Antibody Fv designs against UPF0235 protein TEU_07805

The target is the UPF0235 protein TEU_07805, or possibly one domain of it.

Target sequence: MGAKFLKDTKDGALLLIYVQPKAKKNGIEGVDEWRGRLKVRIQAPPVEGKANREVVKFFSKMLGADVEIVGGETSREKTLLIRGLSAEEVRKKLGL

The site spans the face of several strands and their adjoining loops, mixing small hydrophobic patches with many charged side chains. The binder is an antibody Fv, numbered sequentially along each chain.

Starting design: VH: QVQLQESGPGLVAPSQSLSITCTVSGFSLTDNSVNWVRQPPGKGLEWLGMIAYDGGTAYNSALKSRLSISKDNSKSQVFLKMNSLHTDDTARYYCARFNVGDPSYWGQGTTVTVSS VL: DIVLTQSPASLSASVGETVTITCRASGNIKGRLAWYQQKQGKSPQLLVYYADVLEDGVPSRFSGSGSGTQYSLKINSLQPDDFGSYYCQHLYSYPLTFGGGTKLEIK

In silico complex, binder last:
Amino acid sequence: MGAKFLKDTKDGALLLIYVQPKAKKNGIEGVDEWRGRLKVRIQAPPVEGKANREVVKFFSKMLGADVEIVGGETSREKTLLIRGLSAEEVRKKLGL
Amino acid sequence: QVQLQESGPGLVAPSQSLSITCTVSGFSLTDNSVNWVRQPPGKGLEWLGMIAYDGGTAYNSALKSRLSISKDNSKSQVFLKMNSLHTDDTARYYCARFNVGDPSYWGQGTTVTVSS
Amino acid sequence: DIVLTQSPASLSASVGETVTITCRASGNIKGRLAWYQQKQGKSPQLLVYYADVLEDGVPSRFSGSGSGTQYSLKINSLQPDDFGSYYCQHLYSYPLTFGGGTKLEIK
Repeated sequence: MGAKFLKDTKDGALLLIYVQPKAKKNGIEGVDEWRGRLKVRIQAPPVEGKANREVVKFFSKMLGADVEIVGGETSREKTLLIRGLSAEEVRKKLGL
Repeated sequence: QVQLQESGPGLVAPSQSLSITCTVSGFSLTDNSVNWVRQPPGKGLEWLGMIAYDGGTAYNSALKSRLSISKDNSKSQVFLKMNSLHTDDTARYYCARFNVGDPSYWGQGTTVTVSS
Repeated sequence: DIVLTQSPASLSASVGETVTITCRASGNIKGRLAWYQQKQGKSPQLLVYYADVLEDGVPSRFSGSGSGTQYSLKINSLQPDDFGSYYCQHLYSYPLTFGGGTKLEIK
């Protein structure tokens, strides 16, 4: 029933994303059905630390929540923990 | 389909070097990290190391001096090299892609026997 | 390096029983723990990730729990297919170490 890229956990929700770095502007590009991930453009070079910090900042601001990368720090396929929100609450805030 | 397949030498003499190739399909090595894991006969899983999407590496601390991981993105191949082999390096060697939230993808593994 | 201590090392149980396997981390891994099942001669298969999230297709009789340094895998109402080896792994920091394993055998 819920989107494949969102999962409930005791700590909040897991949000599965695929990051395209070197964008002119941060933004959600759409759903990648094959990966089961939300495609995201990130205004940062593809250096692990810089893209990761920009991802956290972008989603923290958008969702009004504490965001942490909990998987894929060394991958374009990343998993975020969104604290204090359910998967459904996150889906609504993303406009999905 | 995401697939990983290992190719290795089978039998290797002690003190020599081991080279194993992991060929991947269904994803790009510029998108994902690849990990190496081994399992000696009848024993547990031991993480060996990884290569990140951008080429960075990390290694098992106990084996770091003997391990080297590299890749060729255009050929979709990841390489494991281990020097100074001992008989207790006998194991099934896997390449794998695992991440929080994804299915885990493992090769079939390749058995390497270190024996005279 | 974070060491995962998995217990018990082996366990005999009957079909229909409930068992619990534990994994203790030498440092806080903030829930970044996975559980795998491995059948003899096969590659490991993911059961649970992020401590308590069940992988798609895994029966609901499997559940994970825990936080900080203490984690558990519970298997309710054991089925014949559940016998095999179980491993925990943390994905918190390199090296991504595994627990020593638990062999679950039919009584």

At the start, heavy CDR-H1 and CDR-H2 meet the target's Thr74–Arg76 loop, CDR-H3 lies across the strands near target Val70 and Thr79, and light CDR-L2 sits by target Thr9–Asp11. All structures here are computed, and every change in binding is a prediction rather than a measurement. Each design is built on and compared with the best so far, called the reference.

1. Heavy D31S + D102E is predicted to impair binding severely. In the reference, heavy Asp31 in CDR-H1 forms a salt bridge with target Arg35 and a hydrogen bond with Tyr18, while heavy Asp102 in CDR-H3 pairs with target Arg37. Serine removes one charge and glutamate extends the other. No reliable pose emerges, and either edit could be responsible.

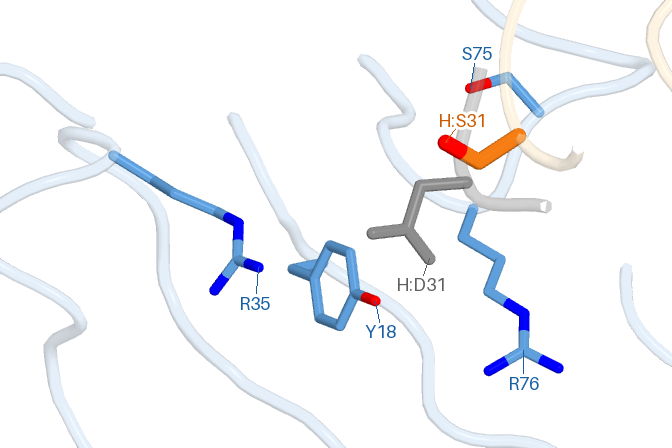
Heavy D31S with target Tyr18, Arg35, Ser75 and Arg76, showing the old side chain in gray, the new one in orange and the target in blue. The close-ups each come from a single predicted structure, whose polar contacts are dashed; the text counts only contacts that most of the models share.

2. Heavy G101M is expected to reduce affinity sharply. This CDR-H3 glycine only grazes target Leu16 and Thr79, yet with methionine the complex cannot be modelled with confidence. The loop probably needs either the clearance or the backbone freedom that glycine provides.

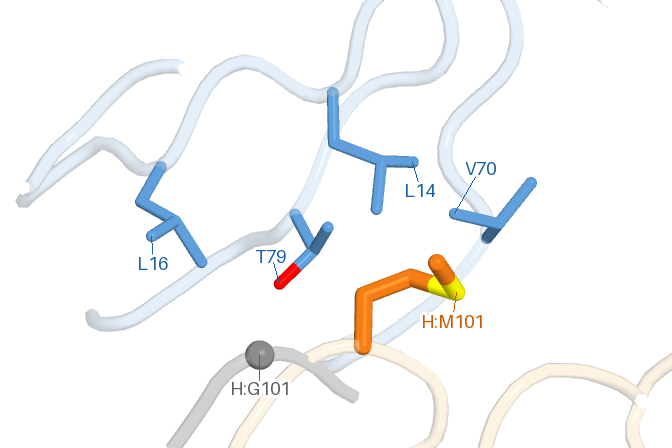
Heavy G101M beside target Leu14, Leu16, Val70 and Thr79.

3. Light Y94N is predicted to be harmless, though no gain. Light Tyr94 in CDR-L3 hydrogen-bonds to target Thr74, and the shorter asparagine makes no lasting contact. The bond appears dispensable, perhaps because the heavy chain also holds Thr74. The reference keeps its tyrosine.

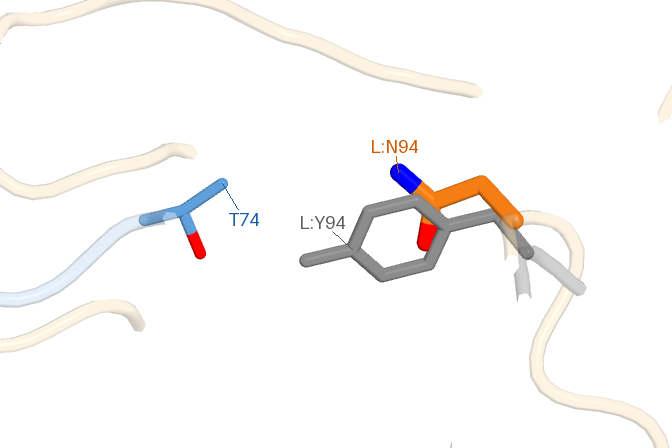
Light Y94N next to target Thr74.

4. Heavy A52S is predicted to impair binding. Both alanine and serine pack against target Thr74 from CDR-H2, so the contacts show no obvious loss. One possible cost is a hydroxyl that is partly shielded from water without gaining a partner on the target.

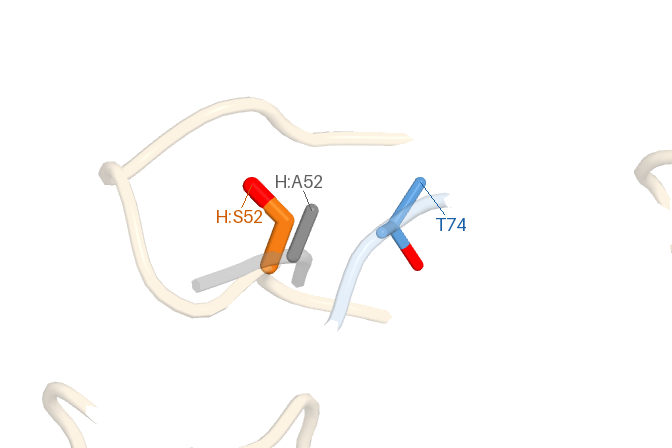
Heavy A52S against target Thr74.

5. For heavy D102Y + light Y94S, the prediction is reduced affinity. Heavy Tyr102 gives up the salt bridge to target Arg37 and merely brushes Leu16, Arg35 and Arg37. Light Ser94 loses the bond to target Thr74, and light Asp52 slips off target Lys10. Since design 3 tolerates losing the Thr74 bond, the missing salt bridge is the likelier cause.

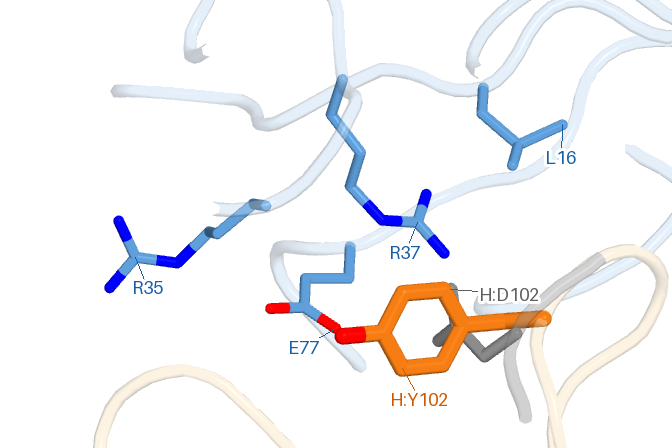
Heavy D102Y among target Leu16, Arg35, Arg37 and Glu77.

6. Heavy V100I + light Y49E is expected to enhance affinity. In CDR-H3, heavy Ile100 keeps valine's packing on target Val70 and its backbone bond to Thr79, though it no longer packs on Gly71 or Thr79. Light framework position 49 trades packing on target Leu14 for a salt bridge with Lys7. Target Lys7 also gains contacts with the heavy Gly101 backbone and light Val53, while light Asp52 bonds to the target's Lys10 backbone. The new charge pair is a plausible source of the gain, but the edits are not tested apart. Both pass into the reference.

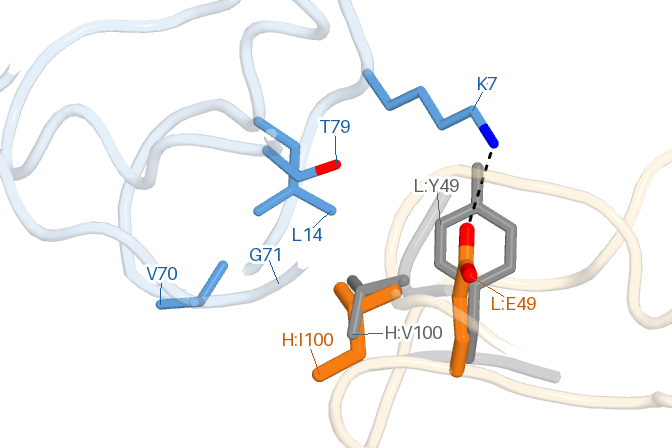
Heavy V100I + light Y49E with target Lys7, Leu14, Val70, Gly71 and Thr79.

7. Heavy R97K + G101E is predicted to be very harmful. In the reference, heavy Arg97 in CDR-H3 pairs with target Glu77, and the Gly101 backbone bonds to target Lys7. The variant has no dependable pose. Lysine keeps the charge with less reach, but design 2 suggests that replacing the glycine could be enough to explain the loss.

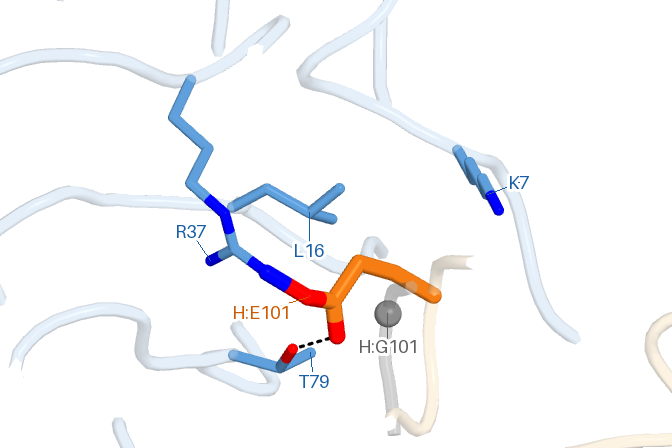
Heavy G101E near target Lys7, Leu16, Arg37 and Thr79.

8. With heavy D31L + G101S, affinity is expected to fall steeply. Leucine cannot reproduce aspartate's polar bonds to target Arg35 and Tyr18, and even serine may crowd or stiffen CDR-H3 near target Lys7. The model settles on no trustworthy binding mode, and the two effects cannot be separated.

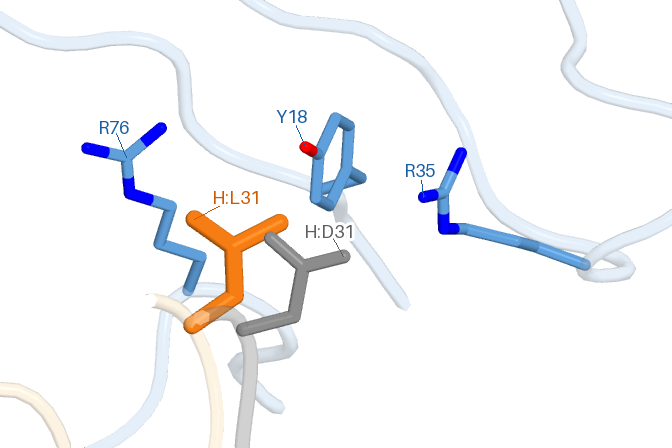
Heavy D31L, laid onto the reference pose, with target Tyr18, Arg35 and Arg76.

9. Heavy Y53I + light R32W is predicted to impair binding greatly. Heavy Tyr53 in CDR-H2 lies along target Thr74–Arg76. Light Arg32 in CDR-L1 bonds to the target backbone at Ile69 and Val70 and pairs with Glu73. The variant's placement is uncertain. Tryptophan removes that charge and adds rigid bulk, while branched isoleucine might disturb the CDR-H2 backbone's bond to target Thr74.

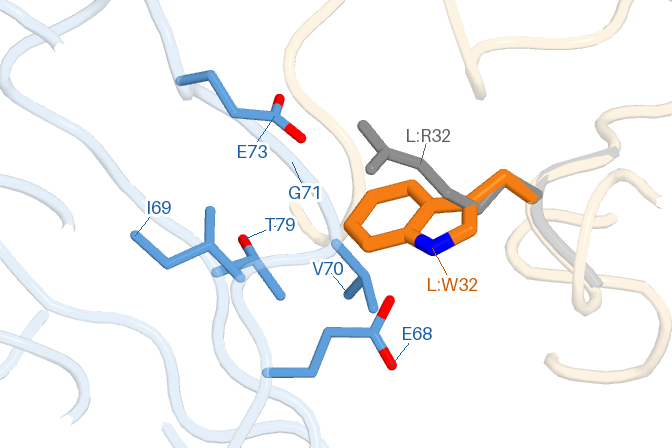
Light R32W, laid onto the reference pose, with target Glu68, Ile69, Val70 and Glu73.

10. Light D52E is predicted to improve binding. The longer CDR-L2 side chain packs on target Thr9 instead of hydrogen-bonding to it, and keeps its packing and backbone-directed bond at Lys10. The light Gly66 backbone also reaches target Lys10, while light Tyr50 leaves target Leu81 and light Val53 leaves Lys7. The extra length may seat the light chain better against this loop. The edit joins the reference.

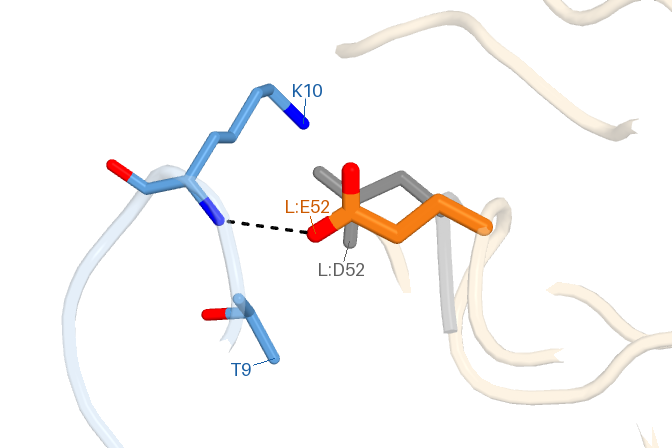
Light D52E beside target Thr9 and Lys10.

11. Heavy D102Y + light R32V is expected to reduce affinity. This time heavy Tyr102 packs on target Leu16, Glu77 and Lys78 and bonds to the backbone of Ile17 and Lys78, but again lacks the Arg37 salt bridge. Light Val32 still touches target Val70 while losing the bond to its backbone and the pairing with Glu73. The added contacts apparently do not repay the lost charge pairs.

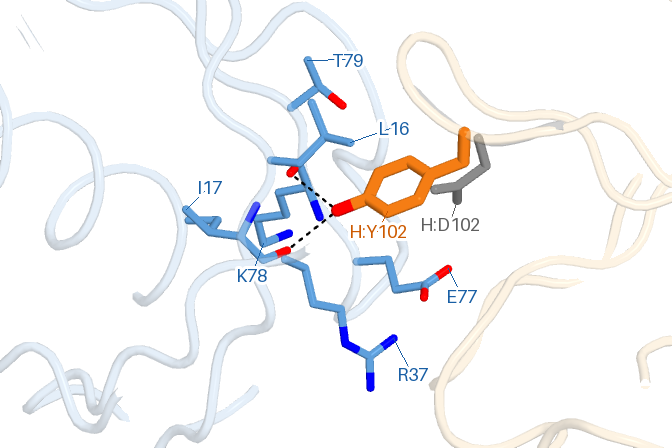
Heavy D102Y with target Leu16, Ile17, Arg37, Glu77 and Lys78.

12. Heavy D31E + Y53N leaves predicted binding about the same. Heavy Glu31 preserves aspartate's bonds to target Tyr18 and Arg35 and adds packing on Arg76. Heavy Asn53 makes only glancing contact with target Thr74–Arg76, and light Glu52 picks up a salt bridge to target Lys10. Either acid seems workable at heavy 31, though gains and losses could be cancelling. Neither edit is kept.

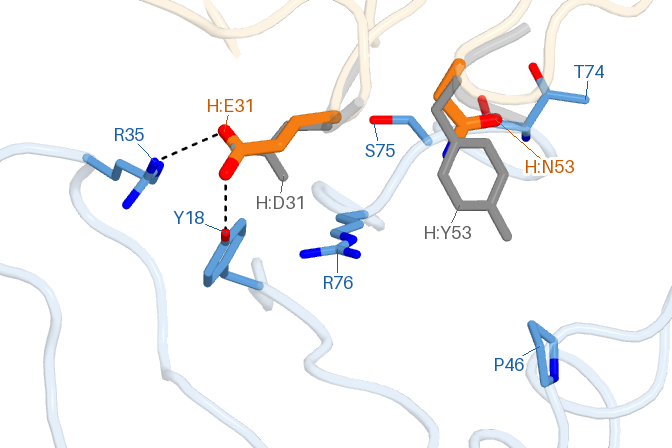
Heavy D31E + Y53N with target Tyr18, Arg35, Thr74, Ser75 and Arg76.

13. A large loss of affinity is predicted for heavy G101D + light Y50V. Aspartate puts a charge where glycine skirts target Lys7, Leu16, Arg37 and Thr79. Valine removes the CDR-L2 ring that covers target Thr9, Leu14 and Val70. No convincing pose results, as with the earlier replacements of heavy Gly101, so the effect of light Val50 itself remains unclear.

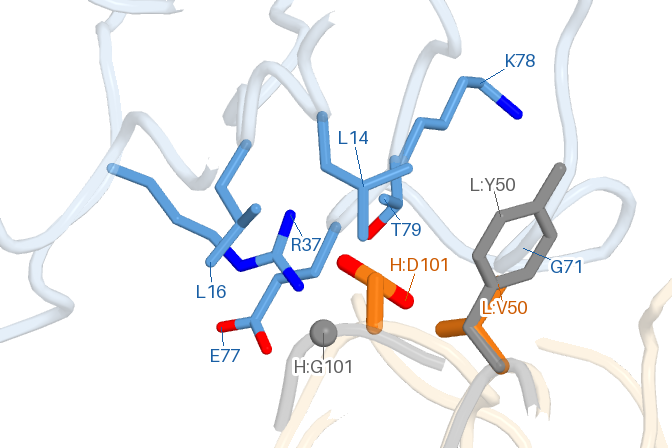
Heavy G101D + light Y50V, laid onto the reference pose, with target Leu14, Leu16, Arg37 and Thr79.

14. Heavy I100Y + light Y50F is predicted to be highly harmful. Both reference residues pack on target Val70, and the variant cannot be placed reliably. Tyrosine may be too large for heavy 100. Phenylalanine keeps the ring at light 50 but loses the hydroxyl that bonds to target Asp11 in some models, so it could also contribute.

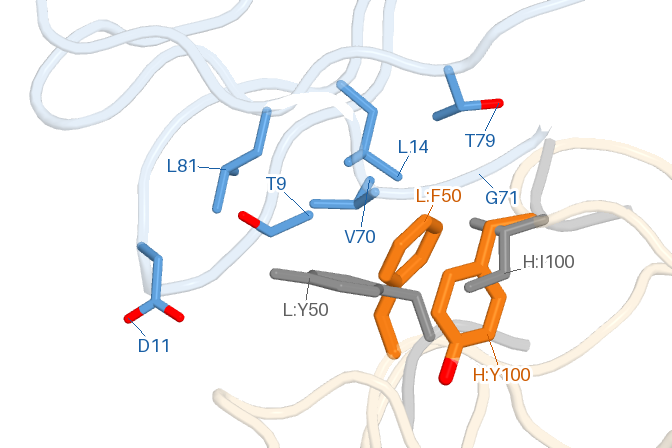
Heavy I100Y + light Y50F with target Thr9, Asp11, Leu14, Val70 and Thr79.

15. Heavy I100L + light Y92H is predicted to impair binding. Heavy Leu100 retains the packing on target Val70 and the backbone bond to Thr79, and adds packing on Thr79. Light position 92 in CDR-L3 has no persistent target contact with either residue. The contacts do not account for the decline.

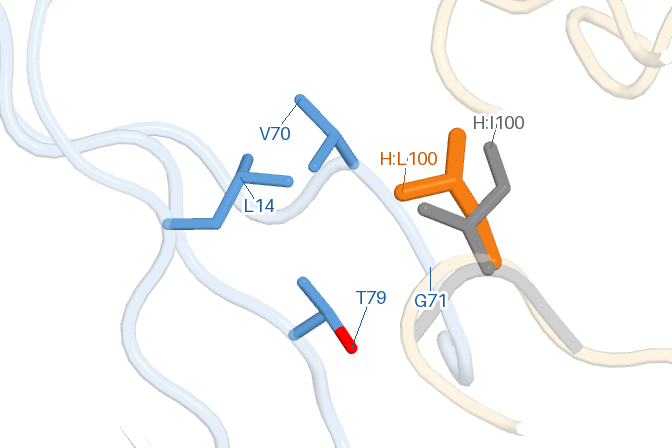
Heavy I100L near target Leu14, Val70, Gly71 and Thr79.

16. Light G31S is predicted to be helpful. Glycine at this CDR-L1 position makes no stable contact, whereas serine hydrogen-bonds to target Lys10, which releases light Gly66. Light Tyr50 bonds to target Asp11 and leaves Leu14, heavy Asp31 gains a salt bridge to target Arg76, and heavy Asn99 packs on target Gly71. A small polar side chain seems well suited to the lysine. The reference takes this edit.

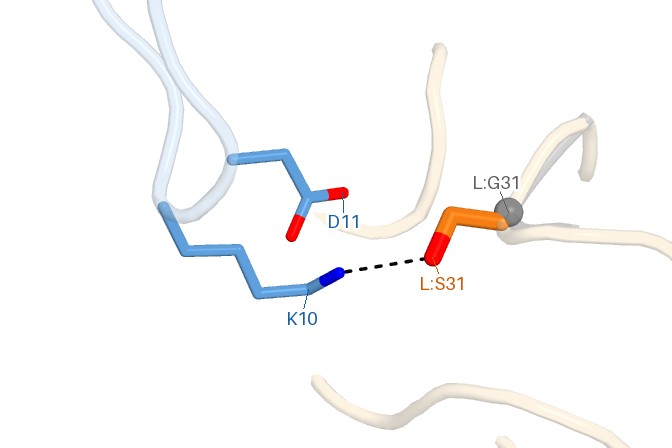
Light G31S beside target Lys10 and Asp11.

17. Heavy Y53S + N99Q is expected to enhance affinity. Heavy Ser53 gives up the ring's packing on target Thr74–Arg76, keeps the main-chain bond to Thr74 and adds a side-chain bond to that residue's backbone. In CDR-H3, heavy Gln99 still bonds to the target's Glu77 backbone but lets go of Gly71 and Gly72. CDR-H1 rearranges: heavy Ser33 takes over bonding to target Ser75 from Asp31 and Asn32, and Asp31 loses its Arg76 salt bridge but gains a backbone bond to target Glu77. A better fit around this loop may explain the gain, though neither edit can be credited alone. Both are kept.

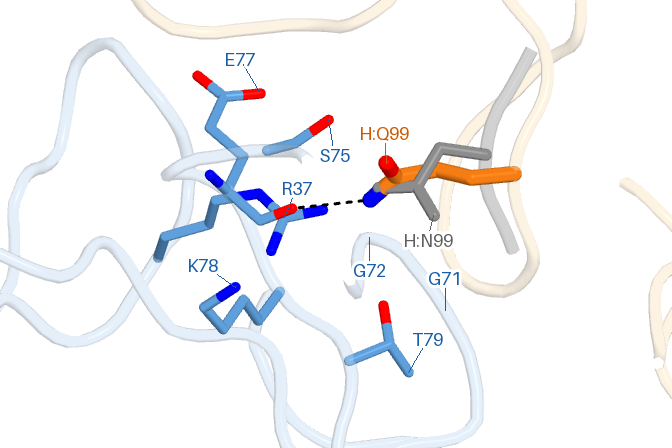
Heavy N99Q with target Gly71, Gly72, Ser75 and Glu77.

Design 17 is the best overall. It carries heavy Y53S + N99Q + V100I and light G31S + Y49E + D52E, has a confidently modelled interface, and is predicted to bind far better than the starting design.

Final design: VH: QVQLQESGPGLVAPSQSLSITCTVSGFSLTDNSVNWVRQPPGKGLEWLGMIASDGGTAYNSALKSRLSISKDNSKSQVFLKMNSLHTDDTARYYCARFQIGDPSYWGQGTTVTVSS VL: DIVLTQSPASLSASVGETVTITCRASGNIKSRLAWYQQKQGKSPQLLVEYAEVLEDGVPSRFSGSGSGTQYSLKINSLQPDDFGSYYCQHLYSYPLTFGGGTKLEIK

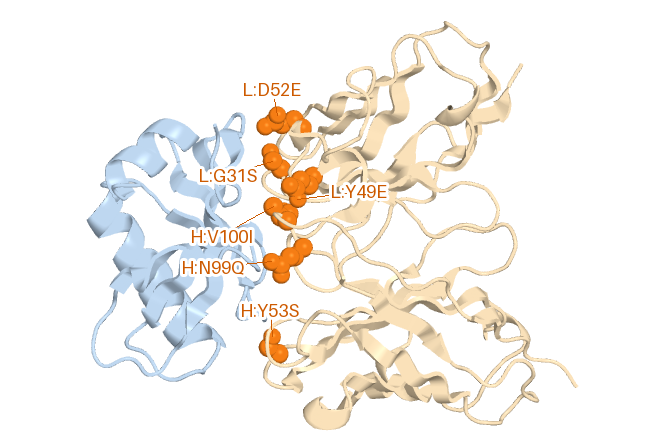
The whole final complex, with the target in pale blue, the binder in pale orange and the side chains that differ from the start as orange spheres.

The predictions favor a binder that matches this target's charges: acids at heavy 31, heavy 102 and light 49 for target Arg35, Arg37 and Lys7, and arginines at heavy 97 and light 32 for target Glu77 and Glu73. Around target Thr9–Asp11, they favor serine at light 31 and glutamate at light 52, with tyrosine retained at light 50. The target's Thr74 loop is best served by small residues, heavy Ser33, Ala52 and Ser53, alongside heavy Gln99 at the Glu77 backbone. Target Val70 suits a branched aliphatic residue at heavy 100, while the bond from light Tyr94 appears optional.

Above all, the predictions favor keeping heavy Gly101, since every design that replaces it fares far worse. They also argue against serine at heavy 52 and, less firmly because those edits come in pairs, against bulky rings at heavy 100 or light 32 and against neutral replacements for the charged residues at heavy 31, heavy 102 and light 32.